# An antibody Fv against an ABM domain protein

The starting design is an antibody Fv modelled on an ABM domain-containing protein from Bacillaceae.

Target: MIQMIVQYEVKQNLLSQYHETIDIISSMLPDFEADMFSCSQSEERNIFIESFYVPTEAHYHALKKMRLSRNHSVFGILEDFVPGGLERIGFMAIKQKR

Starting design: VH: DVQLQESGPSLVKPSQTLSLTCSVTGDSVSSDDWSWIRKFPGNRLEYMGYVLVFGKVHYNPSLKSRISITRDTSKNQYYLDLNSVTTEDTATYYCANRGLVYWGQGTLVTVSA VL: DIVLTQSPATLSVTPGNSVSLSCRASQSVGTFVHWYQQKSHESPRLLIKAASFRESGIPSRFSGSGSGTDFTLSINSVETEDFGMYFCQQIYQKIPTFGGGTKLEIK

Modelled complex:
Amino acid sequence: MIQMIVQYEVKQNLLSQYHETIDIISSMLPDFEADMFSCSQSEERNIFIESFYVPTEAHYHALKKMRLSRNHSVFGILEDFVPGGLERIGFMAIKQKR
Amino acid sequence: DVQLQESGPSLVKPSQTLSLTCSVTGDSVSSDDWSWIRKFPGNRLEYMGYVLVFGKVHYNPSLKSRISITRDTSKNQYYLDLNSVTTEDTATYYCANRGLVYWGQGTLVTVSA
Amino acid sequence: DIVLTQSPATLSVTPGNSVSLSCRASQSVGTFVHWYQQKSHESPRLLIKAASFRESGIPSRFSGSGSGTDFTLSINSVETEDFGMYFCQQIYQKIPTFGGGTKLEIK
């Protein structure tokens, strides 16, 4: 079990569209066997932190690849929302004991 | 650098199964989500379904009793099977990634007695 | 099942003029509409993502707008290479649906 953390800043003028986008992203994550999705916003700047769990390191790496793809129909939308584009998204994998 | 190519019969008889192959180069079929789309005479597009990177499938509800999308990672191919075809299934069939950025050239399949 | 209705079905325009293409959804899809161009004997090409974001490499004369149920693709100063079919697609549902298309043709 891997906890996947995804962190990025969202452009101020796109926050409303971002909230719709994160709702669609959350609905897609079970397709990648992800579970327990949450997203929080830092009060300082518009930094958003997604957290969810995936079964294996292979799931983490595949999702990371897709999250960095401008060509993905949903994940690629963030290219326009994140200052500096998808390359500015931070990823962390936290292995769970079991 | 990702390229998709459809292959299969151009003529299928009613009540038979339409079977198409998409050959993928430039990426692994296990590294993305892959879809089938068709374009009917009169230019209407229909998203038929897709297979996810970990093997789960989603089908258009209008087709779910007739459609199967599978893949073979050793051949780097994925497949469409559409059962019990009628003349209304005559269309140009495209393979594409789920994001619809990479498309095959399309293959016309005619269903005719 | 979300139906997308595109109008007009055919739009005749002299190059240099501007046009707007309409896409109406049967229920709200937020901003989750993509626009595609398809020329004769070619695969569709993505133009606009999420109602208003131009895909990389798409000329600035293409722009999109709308949210909820009403969406517009605008082409300022149409060029001869712009003629062909235009489709909207909703990506709100897991299985996307397409509009019926608008044919852009030379007047």

Numbering is sequential along each chain. Binder residues are marked VH or VL, and unmarked residues belong to the target.

The Fv sits on a mostly helical surface. VL Phe32 and VL Phe53 cover a patch that includes Leu14, Ile24, Ile77 and Phe81. CDR-H2 lies against Asp31, Phe32, His59 and Ala62, while CDR-H3 meets the loop at Asn71. Salt bridges reach Asp31, Lys65 and Asp80.

All structures and effects on binding come from computation, not experiment. Each mutant is compared with the parent, the best design so far.

## The VL aromatics and CDR-H3

Is VL F32M/F53D expected to compromise binding?

Prediction: Yes, severely, and the parent stays. VL Phe32 packs against Glu20, Thr21, Ile24 and Ile77, and VL Phe53 against Leu14, Gln17, Asp80 and Phe81. The mutant cannot be placed reliably. A carboxylate beside Asp80 plausibly hurts, but the edits cannot be separated.

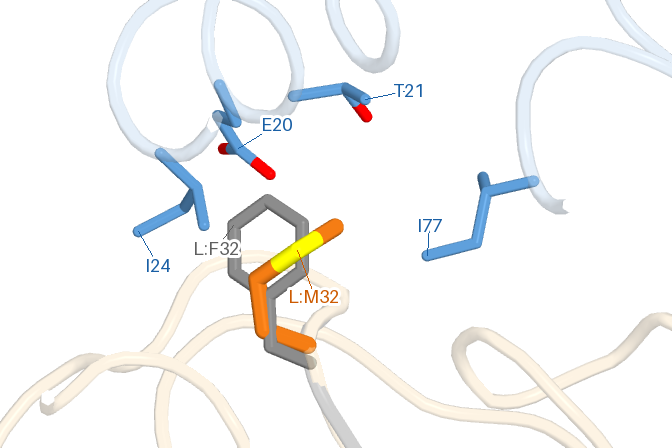
VL F32M beside target Glu20, Thr21, Ile24 and Ile77, with the old side chain gray, the new one orange and target residues blue. Dashes in these pictures mark polar contacts in a single prediction; the text goes by what most predictions agree on, which may be fewer bonds.

Is the VL F53I/K94I mutant predicted to bind better, worse or the same as the parent?

Prediction: Far worse, again without a dependable pose. Isoleucine keeps VL position 53 hydrophobic but lacks the flat ring, and it cannot replace the salt bridge from VL Lys94 to Asp31. Either loss could matter.

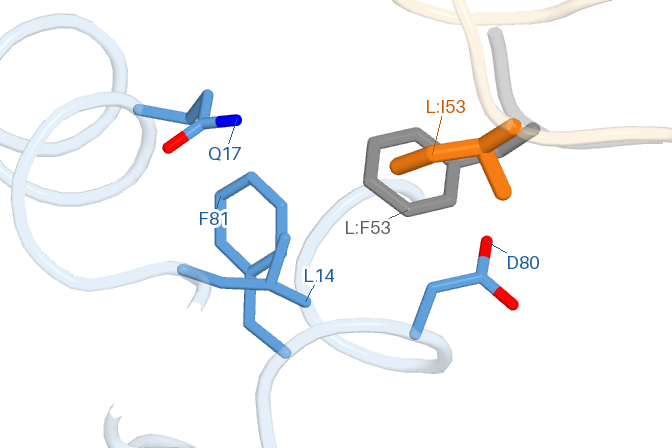
VL F53I beside target Leu14, Gln17, Asp80 and Phe81.

Does the modelled VH V101Y/VL E55N mutant bind less well than the parent?

Prediction: No, it binds better and becomes the parent. VH Val101 packs only on Asn71, whereas tyrosine also reaches Ser69 and His72 and hydrogen-bonds to Ser69. VL position 55 merely grazes Asn71 before and after. The tyrosine seems the likelier contributor, though neither edit is tested alone.

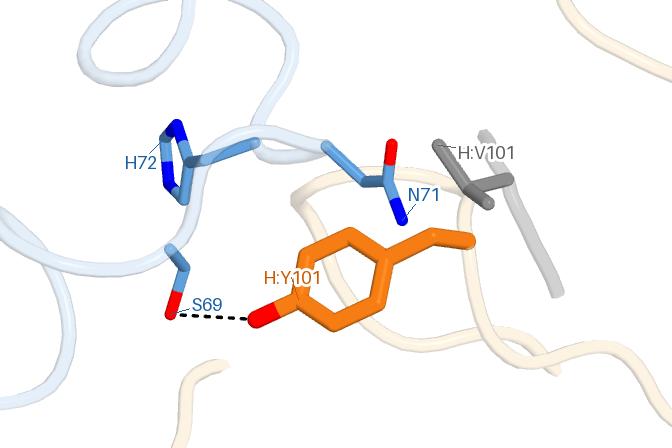
VH V101Y beside target Ser69, Asn71 and His72.

Does predicted binding rise after VL F53G?

Prediction: No, it falls sharply. The ring's packing on Leu14, Asp80 and Phe81 shrinks to a faint touch on Asp80. VL Lys49 also trades its Asp80 salt bridge for a hydrogen bond to the Arg70 backbone. The ring apparently covers this patch and helps position its neighbour.

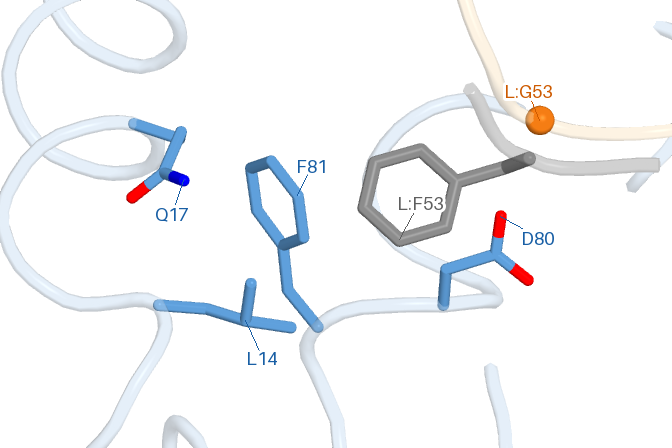
VL F53G beside target Leu14, Gln17, Asp80 and Phe81.

## Around Asp31, Lys65, Ser73 and Asp80

Tell me if VH L52F/VL Y92N compromises computed binding.

Prediction: Yes, it does. VH Leu52 packs on Asp31, and phenylalanine adds Phe32, but the smaller VL Asn92 only brushes Ile24, where tyrosine packs. The extra aromatic contact brings no net benefit in this pairing.

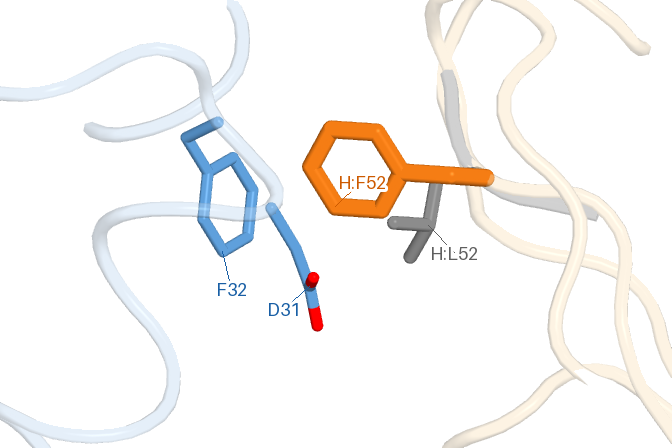
VH L52F beside target Asp31 and Phe32.

Is the VH G99L mutant expected to be a better, worse or equal binder?

Prediction: Far worse. VH Gly99 forms a backbone-to-backbone hydrogen bond with Ser73, and with leucine no trustworthy pose emerges. Such a close approach probably leaves little room for a side chain.

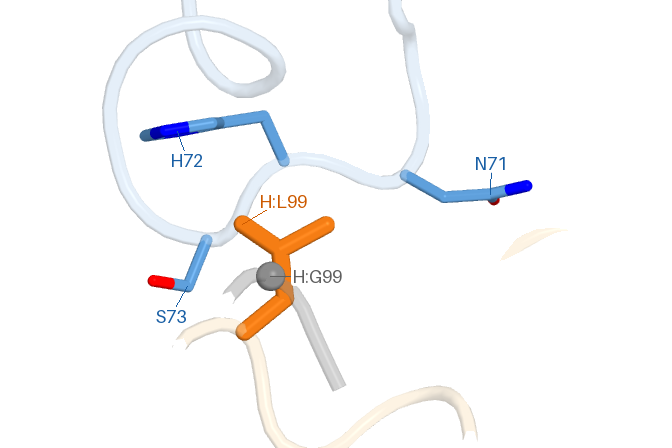
VH G99L beside target Asn71, His72 and Ser73.

Is the VH S31D mutant predicted to bind less well than the parent?

Prediction: Yes, less well. The serine's hydrogen bond to Lys65 becomes a salt bridge with added packing, so the contacts do not explain the decline. Perhaps another carboxylate near VH Asp27 costs more in repulsion and lost hydration than it returns.

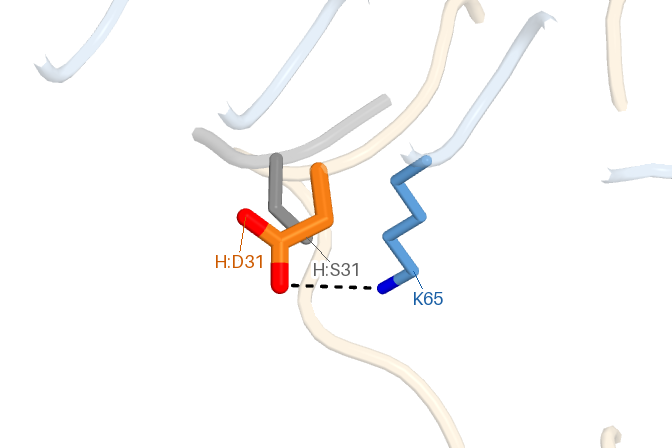
VH S31D beside target Lys65.

Determine whether modelled binding rises after VL G30K/K49S.

Prediction: No, it falls. VL Lys30 packs on Glu20, which glycine hardly reaches, but forms no salt bridge. VL Ser49 loses the lysine's salt bridge with Asp80 and its hydrogen bond to the Gly76 backbone, probably the costlier change.

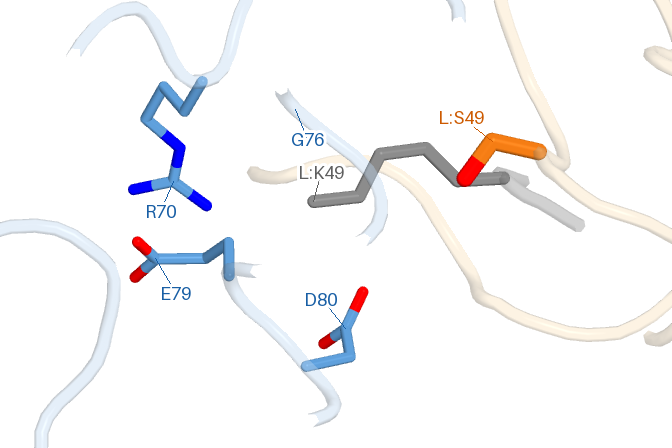
VL K49S beside target Arg70, Gly76, Glu79 and Asp80.

Should we expect VH Y50H/VL K49G to compromise binding?

Prediction: Yes, badly, and the mutant's placement is uncertain. VH Tyr50 has only marginal contact with Asp31 to lose, while glycine removes the VL Lys49 side chain that links to Gly76 and Asp80.

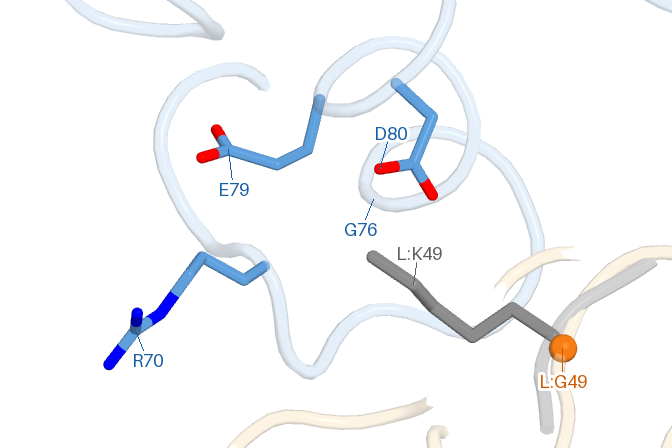
VL K49G beside target Arg70, Gly76, Glu79 and Asp80.

Is predicted binding better, worse or the same with VH R98M/G99Y?

Prediction: Far worse. VH Arg98 lightly touches Met28, Asp31, Phe32 and Ser73, while methionine holds no lasting contact. VH Tyr99 packs on His72 but loses the backbone bond to Ser73. That fits crowding at this position, though removing a positive charge near Asp31 may contribute.

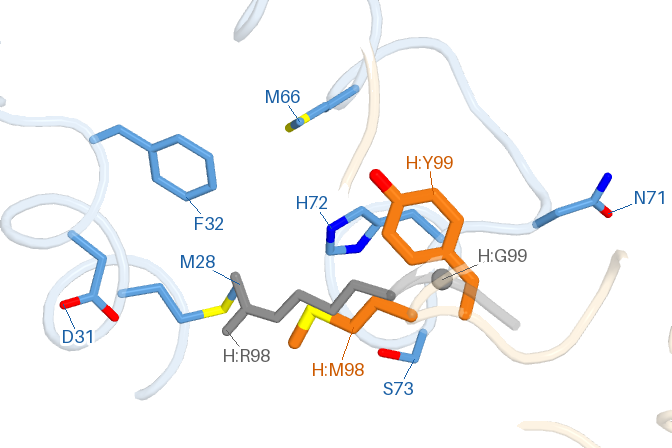
VH R98M/G99Y beside target Met28, Asp31, Phe32, Met66, Asn71, His72 and Ser73.

## CDR-H1 and CDR-H2

Is VH Y50H alone computed to bind less well than the parent?

Prediction: No, it binds better and is carried forward. Histidine gives up the tyrosine's faint contact with Asp31. Elsewhere, the VH Ser31 backbone gains a hydrogen bond to Lys65, and VH His58 loses one to Asp31. These contacts do not clearly explain the gain, but the result implicates VL K49G in the earlier pairing.

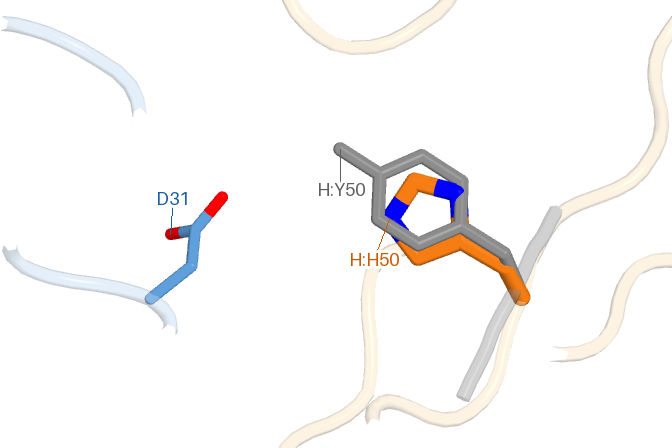
VH Y50H beside target Asp31.

Does expected binding rise after VH D33E/F54W?

Prediction: No, it falls. The longer VH Glu33 packs on Phe32 and Met66, which aspartate only skims. VH Trp54 keeps Ala58 and His59 and hydrogen-bonds to the latter, but loses Ala62. VH Val53 leaves Phe32, and the VH Ser31 backbone bond to Lys65 disappears, suggesting that the added bulk displaces neighbours.

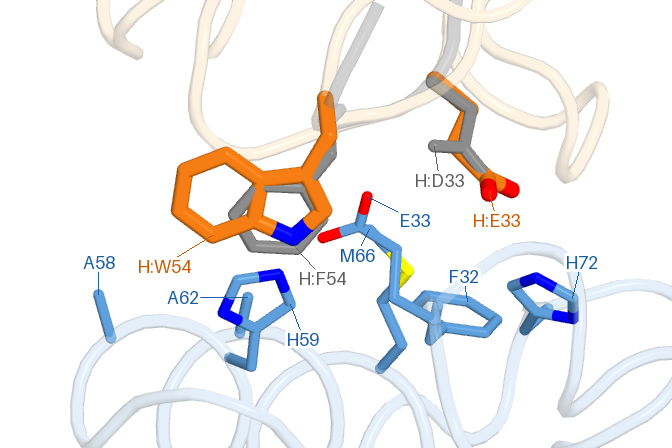
VH D33E/F54W beside target Phe32, Glu33, Ala58, His59, Ala62, Met66 and His72.

Tell me if VH L52Y/VL S56P is predicted to compromise binding.

Prediction: Yes, it is weakened. VH Tyr52 adds an Asp31 hydrogen bond and Phe32 packing, and VL Pro56 packs on Arg70, which serine scarcely meets. VL Lys49 gains a bond to the Arg70 backbone, while VH Lys56 replaces VH Arg98 in a salt bridge with Asp31. That swap may be costly, but the contacts give no clear cause.

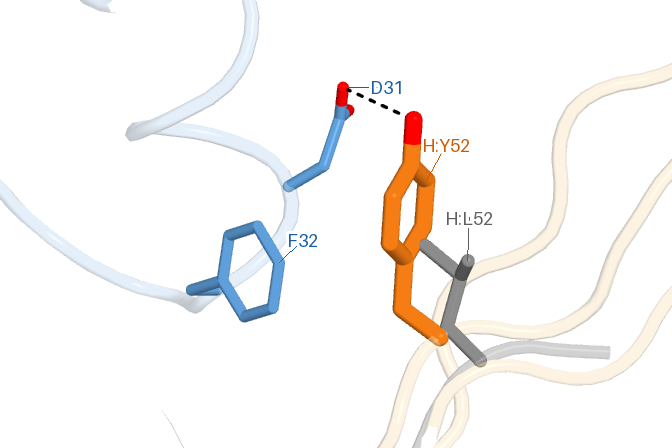
VH L52Y beside target Asp31 and Phe32.

## CDR-L1, CDR-L3 and CDR-H3

Is the VL F32I/Y92I mutant modelled as a better, worse or equal binder?

Prediction: Better, and it becomes the parent. VL Ile32 keeps Glu20 and Ile24 but drops Thr21, while VL position 92 still only grazes Ile24. VL Thr31 gains Gln17 packing and a backbone hydrogen bond to Glu20, and VL Lys94 bonds to the Ser27 backbone, although VL Ala50 leaves Ile77. Together, the smaller side chains may let these loops settle closer.

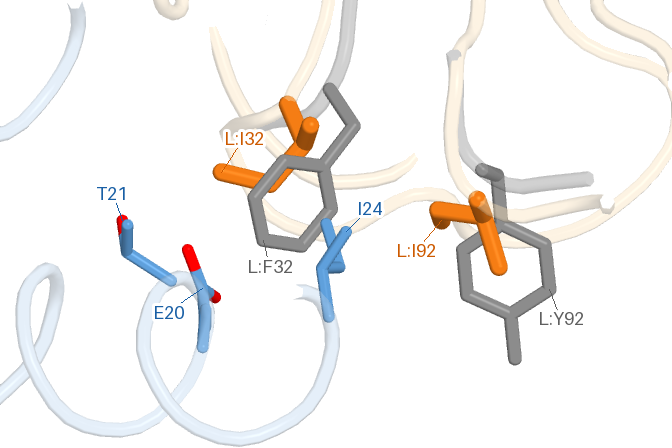
VL F32I/Y92I beside target Glu20, Thr21 and Ile24.

Is VH Y101R/VL I91L expected to bind less well than the parent?

Prediction: Yes, less well. Arginine retains only Asn71, losing the tyrosine's hold on Ser69 and His72. VL position 91 shifts from hydrophobic Val74 to polar Ser73, a seemingly poorer partner for leucine. VL Ala50 regains Ile77, evidently without compensating.

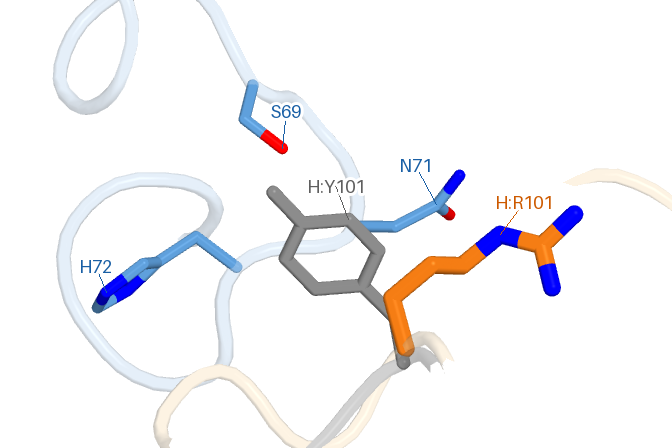
VH Y101R beside target Ser69, Asn71 and His72.

Determine whether computed binding rises after VH G99A/VL T31S.

Prediction: No, it falls, and the parent stays. Even alanine at VH position 99 exchanges the Ser73 backbone bond for His72 packing. VL Ser31 keeps the threonine's bonds to Glu20 but loses Gln17. VL Ala50 regains Ile77, but VH Tyr101 stops packing on Ser69 and VL Lys94 releases Ser27. Either edit could be responsible.

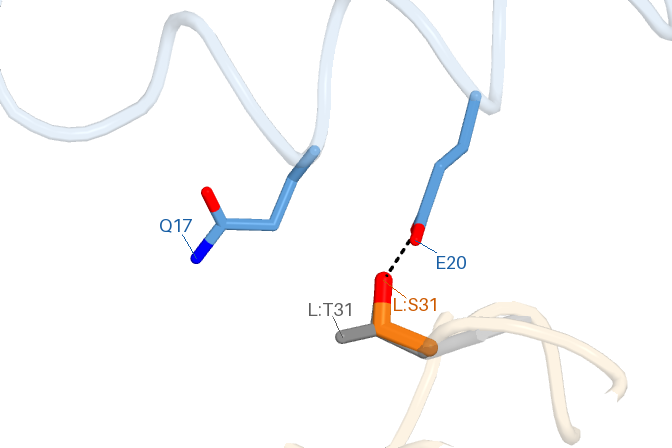
VL T31S beside target Gln17 and Glu20.

## The whole interface

The best design carries VH Y50H/V101Y and VL F32I/E55N/Y92I. It is predicted to bind far better than the start, with a confidently modelled interface.

Final design: VH: DVQLQESGPSLVKPSQTLSLTCSVTGDSVSSDDWSWIRKFPGNRLEYMGHVLVFGKVHYNPSLKSRISITRDTSKNQYYLDLNSVTTEDTATYYCANRGLYYWGQGTLVTVSA VL: DIVLTQSPATLSVTPGNSVSLSCRASQSVGTIVHWYQQKSHESPRLLIKAASFRNSGIPSRFSGSGSGTDFTLSINSVETEDFGMYFCQQIIQKIPTFGGGTKLEIK

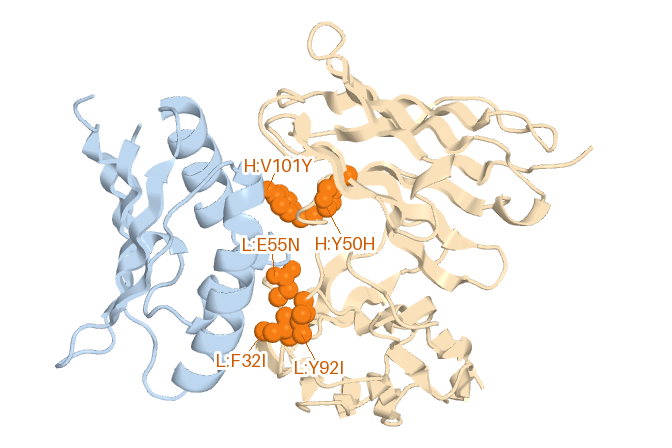
The final complex, with the target pale blue, the binder pale orange and side chains that differ from the start as orange spheres.

What does this target want from a binder?

The predictions favor an aromatic ring at VL position 53 over Leu14 and Phe81, and a lysine at VL position 49 reaching Gly76 and Asp80. Along the target's loop, they favor glycine at VH position 99 for the Ser73 backbone bond and, from paired edits, tyrosine at VH position 101 spanning Ser69 to His72.

The favored design also meets Asp31 with the positive VH Arg98 and VL Lys94, and Lys65 with VH Asp27 and a neutral VH Ser31. VL Thr31 bonds to Gln17 and Glu20. Histidine is preferred to tyrosine at VH position 50, and isoleucines at VL positions 32 and 92 are preferred as a pair.

The predictions discourage stripping VL Phe53 or VL Lys49, adding a side chain at VH position 99, or making VH position 31 acidic. Larger rings at VH positions 52 and 54 also fare worse, though only paired edits test them. On this surface, an added contact does not by itself improve predicted binding.